Target, a DUF4325 domain-containing protein from Bacillales: MKLEIKLSDLGRSLMSRDIGEKAREQLLGVMEETRKITISFEGVFMISNSFADECLGKLIKTIGLQRFKECFEVSGLVDTSIELILKRAIKQRLAADQN

Starting antibody Fv: VH: QVQLVQSGAEVKKPGSSVKVSCKASGGTFKFYAIGWVRQAPGQGLEWVGSVLPVLGTPNYARKFQGRVTITADKSSNIAYMELTSLRFEDTAVYYCARGPLGIMIRVYDKDGDQNYVWGQGTTVTVSS VL: QSALTQPPSASGSPGQSVTISCTGTYNDVGRYNYVSWYQQHAGKVPKLMIFEDSKRPSGVPDRFSGSKSGNTASLTVSGLQAEDEADYYCSSVAGSDGRVVFGGGTKLTVL

Predicted complex (target, then binder):
């Protein structure tokens, strides 16, 4: 069974912290040891730094990068700007932990 | 095959409560949203609320907020809808359904059957 | 009042195409890909015909198609057959809070 969560269910533009927090809570709630879940950005055309941090940055801070890679994969990144925003949010959270 | 089997018909008095069950068989229960939709005699479809069993948090139509409780028991694969303070206008067939019936983020089985099914319906009659 | 507006009736002759409209707000219809269509024969339970604006579940004939332009979704039934006579409901998910809205339904008559 290959599970997928489509972030486009939240809209084409993902801009707010409250939506990012909701997405993170749902990702944590569906996380399982034996199944990898695809986080799809297909149909998402814009995200904010705030959404990226609340959804993925804080998720990765909570469970760690290694555990994130074991449980999730990201797909559907049609726009390089979205990918860069996500990478920046993740990098910032990992850098804060190393201090 | 996914099947949804609902509890039997109910006759209730105004001011009382009803709890309808919806048992799922065949397929993965906890990752598929269960929605509750009602249809009064001769009327259209009206959404009551939904729950994603893995998360447990329901979403309710504003009209029913405060009177409805929707829950899911992942261990038994049963969803429930309880409606309180019943009125004559609550007389309807109440359906549970698996499908695109609310919930902010949906979980999809990429390799699975996109089998969207409705229960057989539960007639609730509010009569004095 | 239904949050989504459908014509109360539609009709066509066998072999023709009929289009049923479903109009709502930007937040209810236009913003996201949440429009679904249900077919309900008299005395039967509803059946999902279209989801995510235009996708067909397994077992639904390809003569049923969904589309959307702006805040109006459309169900088109081509090659109309007597068995297509039924009530048709659109639904969508209000994007701000995930609540479901239904149209009032359209009675399709095959002449």
């Amino acid at each position: 069974m290959k599970l997928e969560i489509k972030l486009s269910d939240l809209g084409r533009s993902l801009m707010s912290r409250d939506i990012g927090e909701k997405a993170r809570e749902q990702l944590l709630g569906v996380m399982e040891e034996t199944r990898k879940i695809t986080i799809s950005f297909e149909g998402v055309f814009m995200i904010s730094n705030s959404f990226a941090d609340e959804c993925l940055g804080k998720l990765i801070k909570t469970i760690g990068l290694q555990r994130f890679k074991e449980c999730f994969e990201v797909s559907g990144l049609v726009d390089t700007s979205i990918e860069l925003i996500l990478k920046r949010a993740i990098k910032q959270r990992l850098a804060a932990d190393q201090n | 095959q996914v099947q949804l089997v609902q509890s039997g018909a109910e006759v209730k008095k105004p001011g009382s409560s009803v709890k309808v069950s919806c048992k799922a068989s065949g397929g993965t229960f906890k990752f598929y949203a269960i929605g509750w939709v009602r249809q009064a005699p001769g009327q259209g479809l009206e959404w009551v609320g939904s729950v994603l069993p893995v998360l447990g948090t329901p979403n309710y139509a504003r009209k029913f907020q405060g009177r409805v409780t929707i829950t899911a028991d992942k261990s038994s694969n049963i969803a429930y809808m309880e409606l309180t303070s019943l009125r004559f206008e609550d007389t309807a067939v109440y359906y549970c359904a698996r499908g695109p019936l609310g919930i902010m983020i949906r979980v999809y089985d990429k390799d699975g059957d996109q089998n969207y099914v409705w229960g057989q319906g539960t007639t609730v009659t509010v009569s004095s | 009042q239904s949050a989504l507006t459908q014509p109360p009736s539609a009709s066509g002759s066998p072999g023709q195409s009929v289009t049923i409209s479903c109009t709502g707000t930007y937040n209810d219809v236009g913003r996201y890909n949440y429009v679904s269509w249900y077919q309900q024969h008299a005395g039967k339970v509803p059946k999902l015909m279209i989801f995510e604006d235009s996708k067909r579940p397994s077992g639904v004939p390809d003569r049923f198609s969904g589309s959307k332009s702006g805040n109006t979704a459309s169900l088109t039934v081509s090659g109309l057959q007597a068995e297509d006579e039924a009530d048709y409901y659109c639904s969508s998910v209000a994007g701000s809070d995930g609540r479901v809205v239904f149209g009032g339904g359209t009675k399709l008559t095959v002449l």

The site spans the target's first strand (Lys2 to Lys6), a short helix carrying Asp9 and Leu10, and a helical face bearing Gln26, Gly29 and Val30. Numbering is sequential along each chain. Every complex here is a computed model, so the outcomes are also predictions rather than measurements. Each mutant is compared with the parent sequence, the best design so far.

## Mutant 1

What happens with heavy-chain I105T and Y108Q plus light-chain Y34D? The isoleucine rests against target Ile5, Leu10, Ala23 and Gln26, and both tyrosines hydrogen-bond to target Asp9.

The mutant ranks lower and cannot be placed reliably. Smaller, more polar side chains probably sacrifice packing.

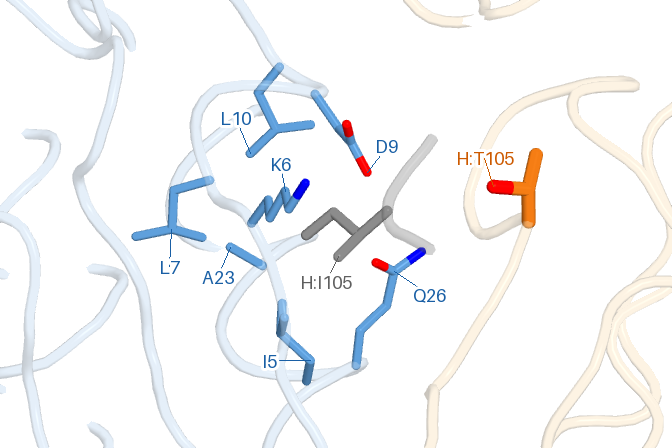
Heavy-chain I105T overlaid on the parent pose, with the old side chain gray, the new one orange, and target residues including Ile5, Leu10 and Gln26 blue. Throughout, dashed lines are the polar contacts of just the one model drawn; the text counts only contacts that most of the models share.

## Mutant 2

Heavy-chain Val54 touches target Val30, heavy-chain Val107 meets target Leu3 and Ile5, and heavy-chain Asp109 meets target Met1. How do V54F, V107A and D109M fare?

They rank lower, with an uncertain pose. Alanine may leave a gap, or phenylalanine may crowd the helix.

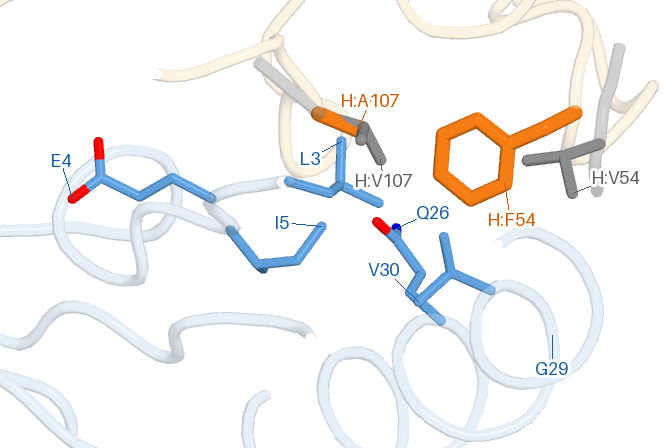
Heavy-chain V107A and V54F near target Leu3, Ile5 and Val30.

## Mutant 3

What follows from heavy-chain L55F and I105D with light-chain Y34F? The leucine contacts target Gln26 and Gly29, the isoleucine covers the patch around target Ile5, and the tyrosine hydrogen-bonds to the target backbone.

The ranking falls, and no dependable pose emerges. Burying a charge or removing a bonding hydroxyl could each be costly.

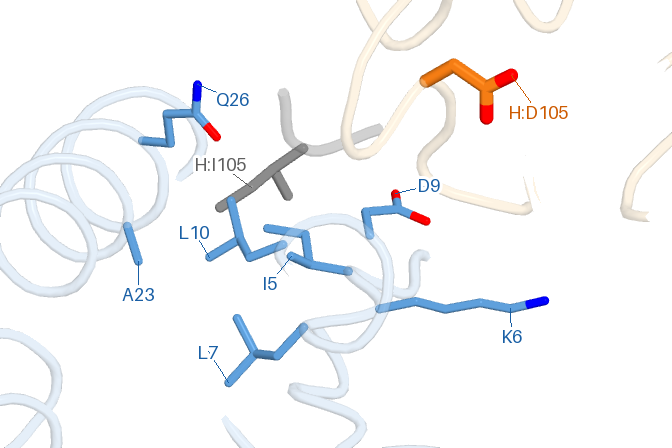
Heavy-chain I105D overlaid on the parent pose, near target Ile5, Leu10 and Ala23.

## Mutant 4

How do heavy-chain F31W, I105L, Y108N and K110T compare? The phenylalanine lies against target Leu3 and Val30, while the other three contact the target's first strand.

This combination ranks lower, without a trustworthy pose. Altered shapes may spoil the fit, though no single mutation can be blamed.

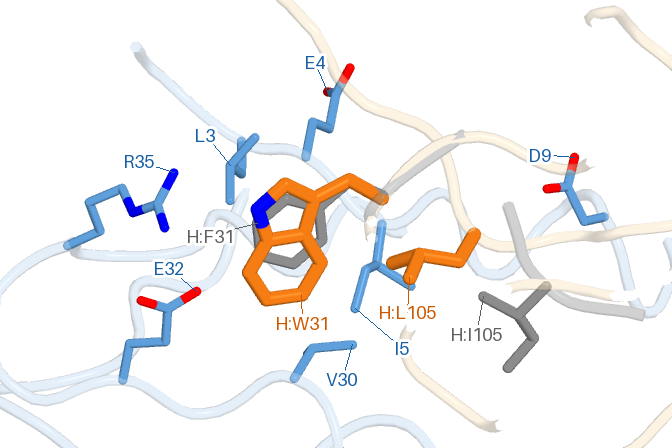
Heavy-chain I105L and F31W overlaid on the parent pose, near target Leu3, Ile5 and Val30.

## Mutant 5

What do heavy-chain K30W, M104R and Y108H do? The lysine grazes target Glu32, the methionine touches target Leu10, and the tyrosine contacts target Glu4, Lys6 and Asp9.

They lower the ranking and leave the pose unresolved. Arginine may be a poor partner for a nonpolar leucine.

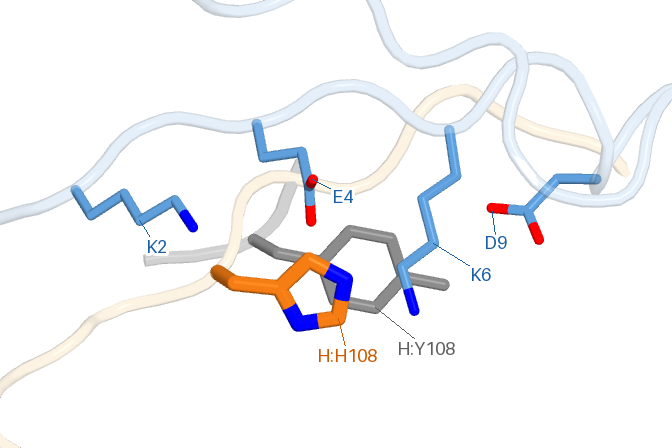
Heavy-chain Y108H near target Glu4, Lys6 and Asp9.

## Mutant 6

Heavy-chain K30F, F31Q and D109M alter contacts with target Glu32, Leu3, Val30 and Met1, and light-chain Y32V replaces a ring against target Leu10 and Gly11. Where does this rank?

It ranks lower, and its placement is unreliable. Losing two aromatic contacts is a plausible cause.

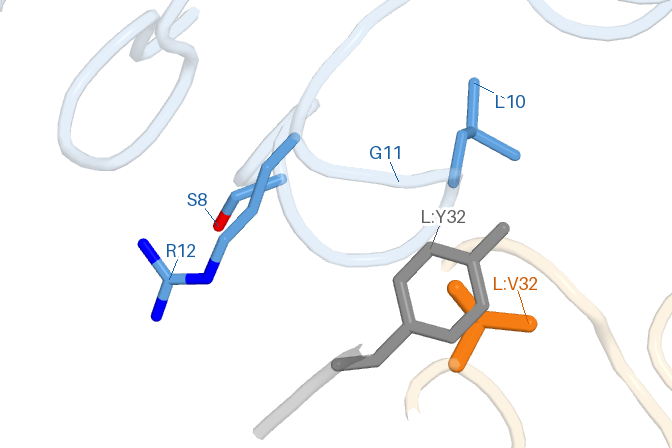
Light-chain Y32V near target Leu10 and Gly11.

## Mutant 7

What about heavy-chain D109M and D111T with light-chain Y34E? The aspartates touch target Met1 and Lys2, and the tyrosine bonds to the backbone of target Asp9 and Leu10.

The result ranks lower, with no convincing pose. Glutamate may be repelled by target Asp9, although all three replacements of this tyrosine share the loss of its hydroxyl.

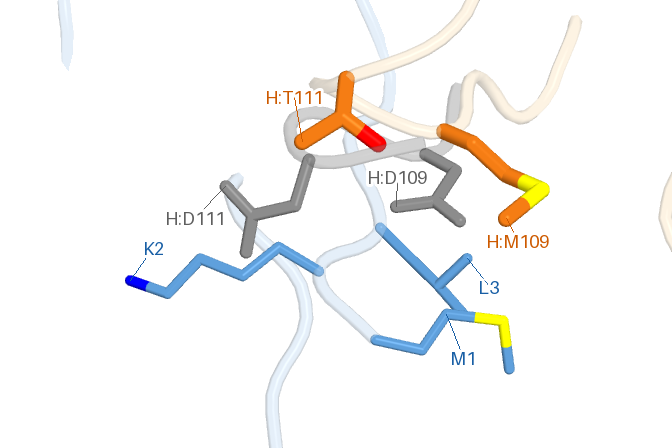
Heavy-chain D109M and D111T near target Met1, Lys2 and Leu3.

## Mutant 8

Heavy-chain L52I and I103T and light-chain S96G and R99N all replace residues lacking persistent target contact. What is their effect?

The mutant ranks far higher and becomes the parent sequence. Of the four, only heavy-chain Thr103 even brushes the target, at Asp9, but the pose shifts. Heavy-chain Met104 gains packing with target Ile5 and Gln26 and a backbone hydrogen bond with target Lys6. Heavy-chain Ile105 leaves target Leu10, Ala23 and Gln26. Together, the mutations may let CDR-H3 settle better along the strand.

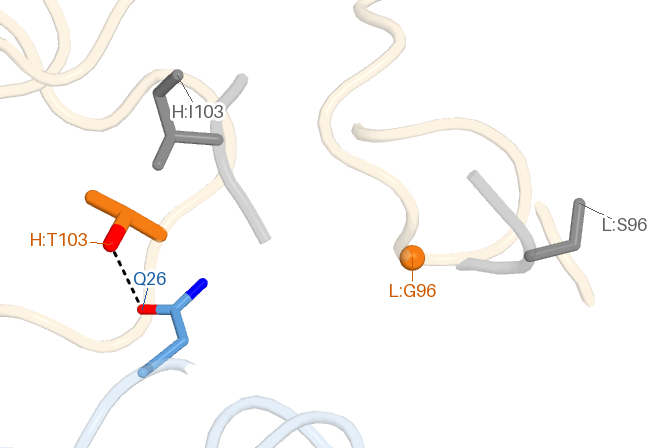
Light-chain S96G and heavy-chain I103T with target Gln26, the old binder overlaid on the new pose.

## Mutant 9

How do heavy-chain L101F and K110E and light-chain V29D fare? In the shifted pose, none of the old residues holds a target contact.

They rank higher and are carried forward. The new residues also make no lasting contact, but light-chain Tyr34 gains a hydrogen bond to target Ser8, suggesting an indirect benefit.

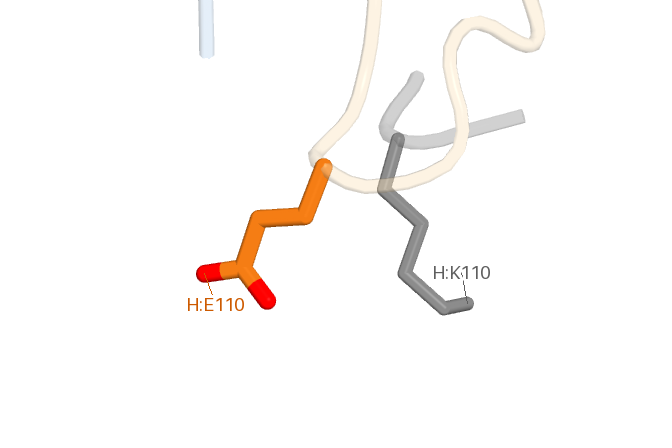
Heavy-chain K110E, with no target residue close enough to draw.

## Mutant 10

What comes of heavy-chain T28S and Y108F with light-chain G30R and E52A? The threonine touches target Met1, the tyrosine hydrogen-bonds to target Glu4, the glycine has no regular partner, and the glutamate forms a salt bridge with target Lys6.

This mutant ranks far lower. Those three contacts disappear, as do heavy-chain Phe31's contact with target Val30 and light-chain Tyr34's bond to target Ser8. The new phenylalanine keeps its backbone pairing and the arginine reaches target Met15, but the lost polar bonds probably matter more.

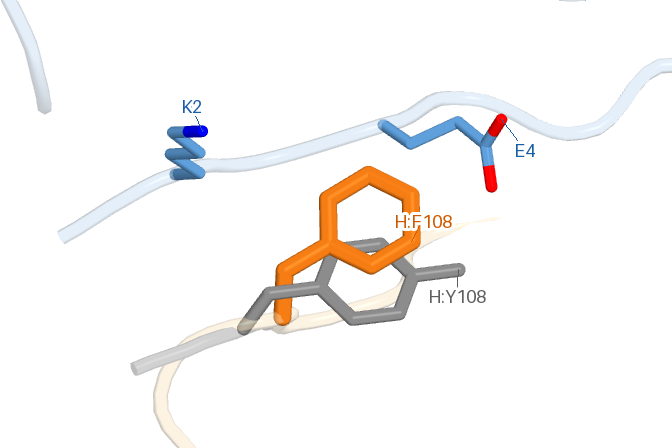
Heavy-chain Y108F near target Lys2 and Glu4.

## Mutant 11

Where do heavy-chain F31N, L55Q and R106G lead? The phenylalanine sits among target Met1, Leu3, Val30 and Glu32, the leucine meets target Gln26 and Gly29, and the arginine makes a salt bridge to target Asp9.

The design ranks far lower, with no reliable pose. It probably loses both nonpolar packing and charge pairing, and glycine may loosen the loop.

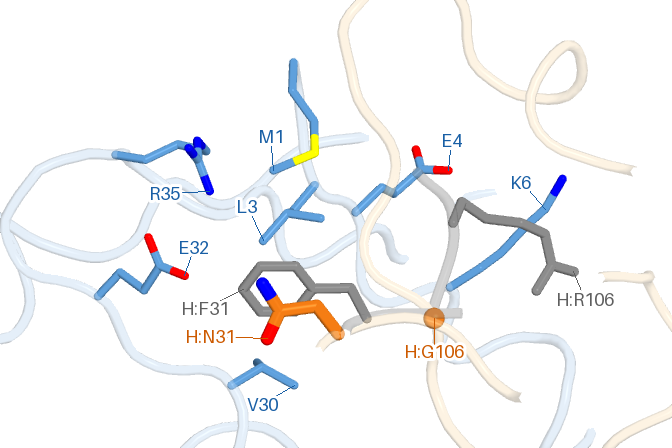
Heavy-chain R106G and F31N overlaid on the parent pose, near target Leu3, Glu4, Lys6 and Val30.

## Mutant 12

Heavy-chain Arg106 pairs with target Asp9, light-chain Gly30 lacks a stable contact, and light-chain Arg31 lies near the similarly charged target Lys22. What do heavy-chain R106Q and light-chain G30P and R31K bring?

They bring a far lower ranking. Glutamine keeps the backbone bond to target Glu4 but offers target Asp9 only a hydrogen bond, while the lysine skims target Arg12 and Phe45. Heavy-chain Met104 rearranges its contacts, and heavy-chain Val107 loses target Leu3. The missing salt bridge is a likely contributor, though proline may also distort its loop.

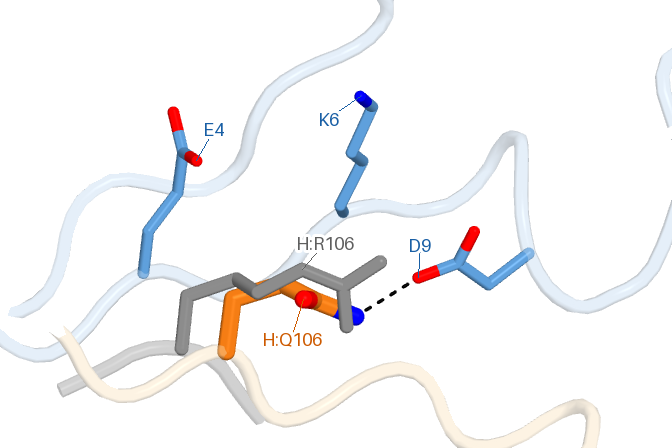
Heavy-chain R106Q near target Glu4, Lys6 and Asp9.

## Mutant 13

How do heavy-chain T28F and F31W with light-chain E52A compare? The first two positions cover the patch around target Met1, and the glutamate pairs with target Lys6.

They rank lower. Both larger side chains keep their partners, but the salt bridge is gone and heavy-chain Met104 leaves target Asp9. Extra bulk apparently does not make up for these losses.

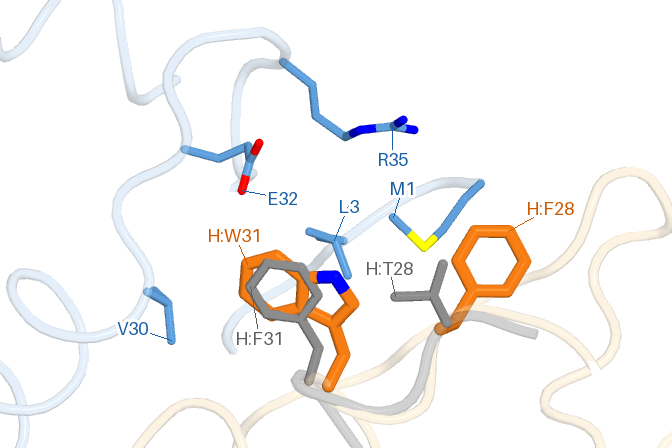
Heavy-chain F31W and T28F near target Met1, Leu3, Val30 and Glu32.

## Mutant 14

What results from heavy-chain P58A with light-chain G30E and R31E? The proline and glycine have no consistent target contact, and the arginine sits near target Lys22.

The mutant ranks higher and becomes the parent sequence. None of the new residues holds a contact. Relief of repulsion from target Lys22 may explain the gain, though that mutation is not tested alone.

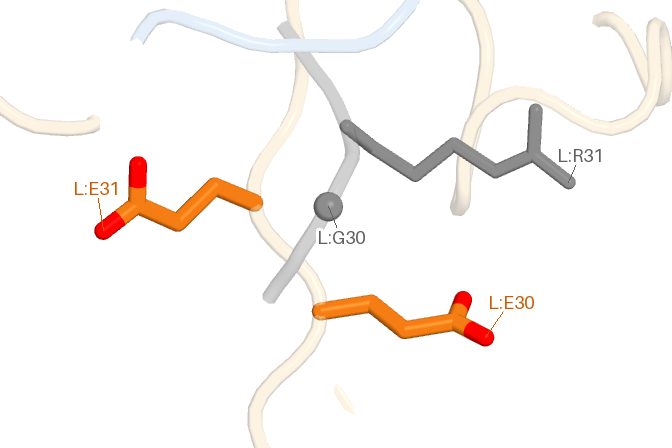
Light-chain R31E and G30E, the old binder overlaid on the new pose, with no target residue close enough to draw.

## Mutant 15

What happens with heavy-chain V107I and Y108F plus light-chain N33P? The valine touches target Met1 and Leu3, the tyrosine hydrogen-bonds to target Glu4, and the asparagine bonds to the backbone of target Ser8 and Asp9.

This set ranks far lower. Isoleucine keeps both partners, but phenylalanine and proline lose those hydrogen bonds, and heavy-chain Arg106 stops packing against target Glu4. These losses probably outweigh new heavy-chain contacts with target Glu33, including a salt bridge from heavy-chain Lys30.

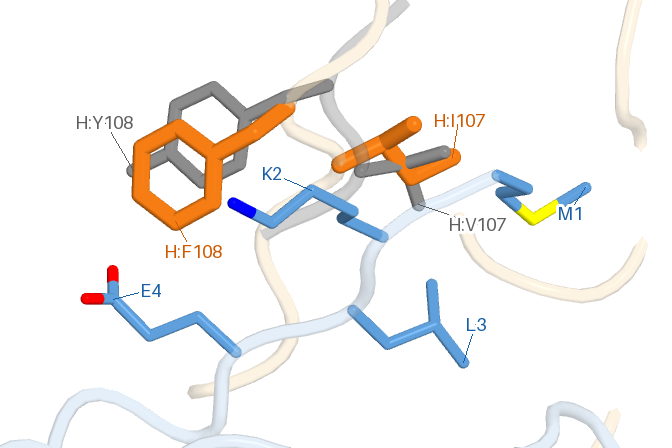
Heavy-chain Y108F and V107I near target Met1, Lys2, Leu3 and Glu4.

## What the predictions favor

The best design is mutant 14, which ranks far higher than the start: VH: QVQLVQSGAEVKKPGSSVKVSCKASGGTFKFYAIGWVRQAPGQGLEWVGSVIPVLGTANYARKFQGRVTITADKSSNIAYMELTSLRFEDTAVYYCARGPFGTMIRVYDEDGDQNYVWGQGTTVTVSS VL: QSALTQPPSASGSPGQSVTISCTGTYNDDEEYNYVSWYQQHAGKVPKLMIFEDSKRPSGVPDRFSGSKSGNTASLTVSGLQAEDEADYYCSSVAGGDGNVVFGGGTKLTVL

It carries heavy-chain L52I, P58A, L101F, I103T and K110E, and light-chain V29D, G30E, R31E, S96G and R99N. Its interface is predicted with confidence.

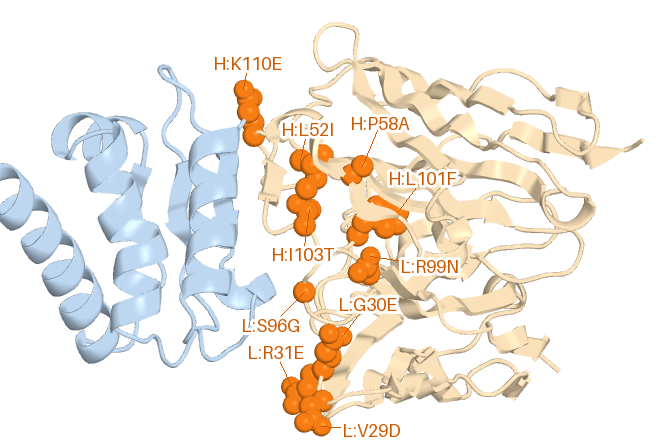
The final complex, with the target pale blue, the binder pale orange, and side chains that differ from the start as orange spheres.

The predictions favor a CDR-H3 running along the target's first strand, with heavy-chain Met104, Arg106 and Tyr108 bonding backbone to backbone with target Lys6, Glu4 and Lys2. Nonpolar heavy-chain Phe31, Leu55, Met104, Ile105 and Val107 cover the strand and neighboring helices.

The favored polar contacts are a positive heavy-chain Arg106 for target Asp9, a negative light-chain Glu52 for target Lys6, the hydroxyl of heavy-chain Tyr108 for target Glu4, and hydrogen bonds from light-chain Asn33 and Tyr34 around target Ser8.

Because mutations come in groups, individual roles remain inferences. The pattern favors tuning residues around the interface and avoiding positive charge near target Lys22. It disfavors making the nonpolar contacts small or polar, or removing the salt bridges and side-chain hydrogen bonds.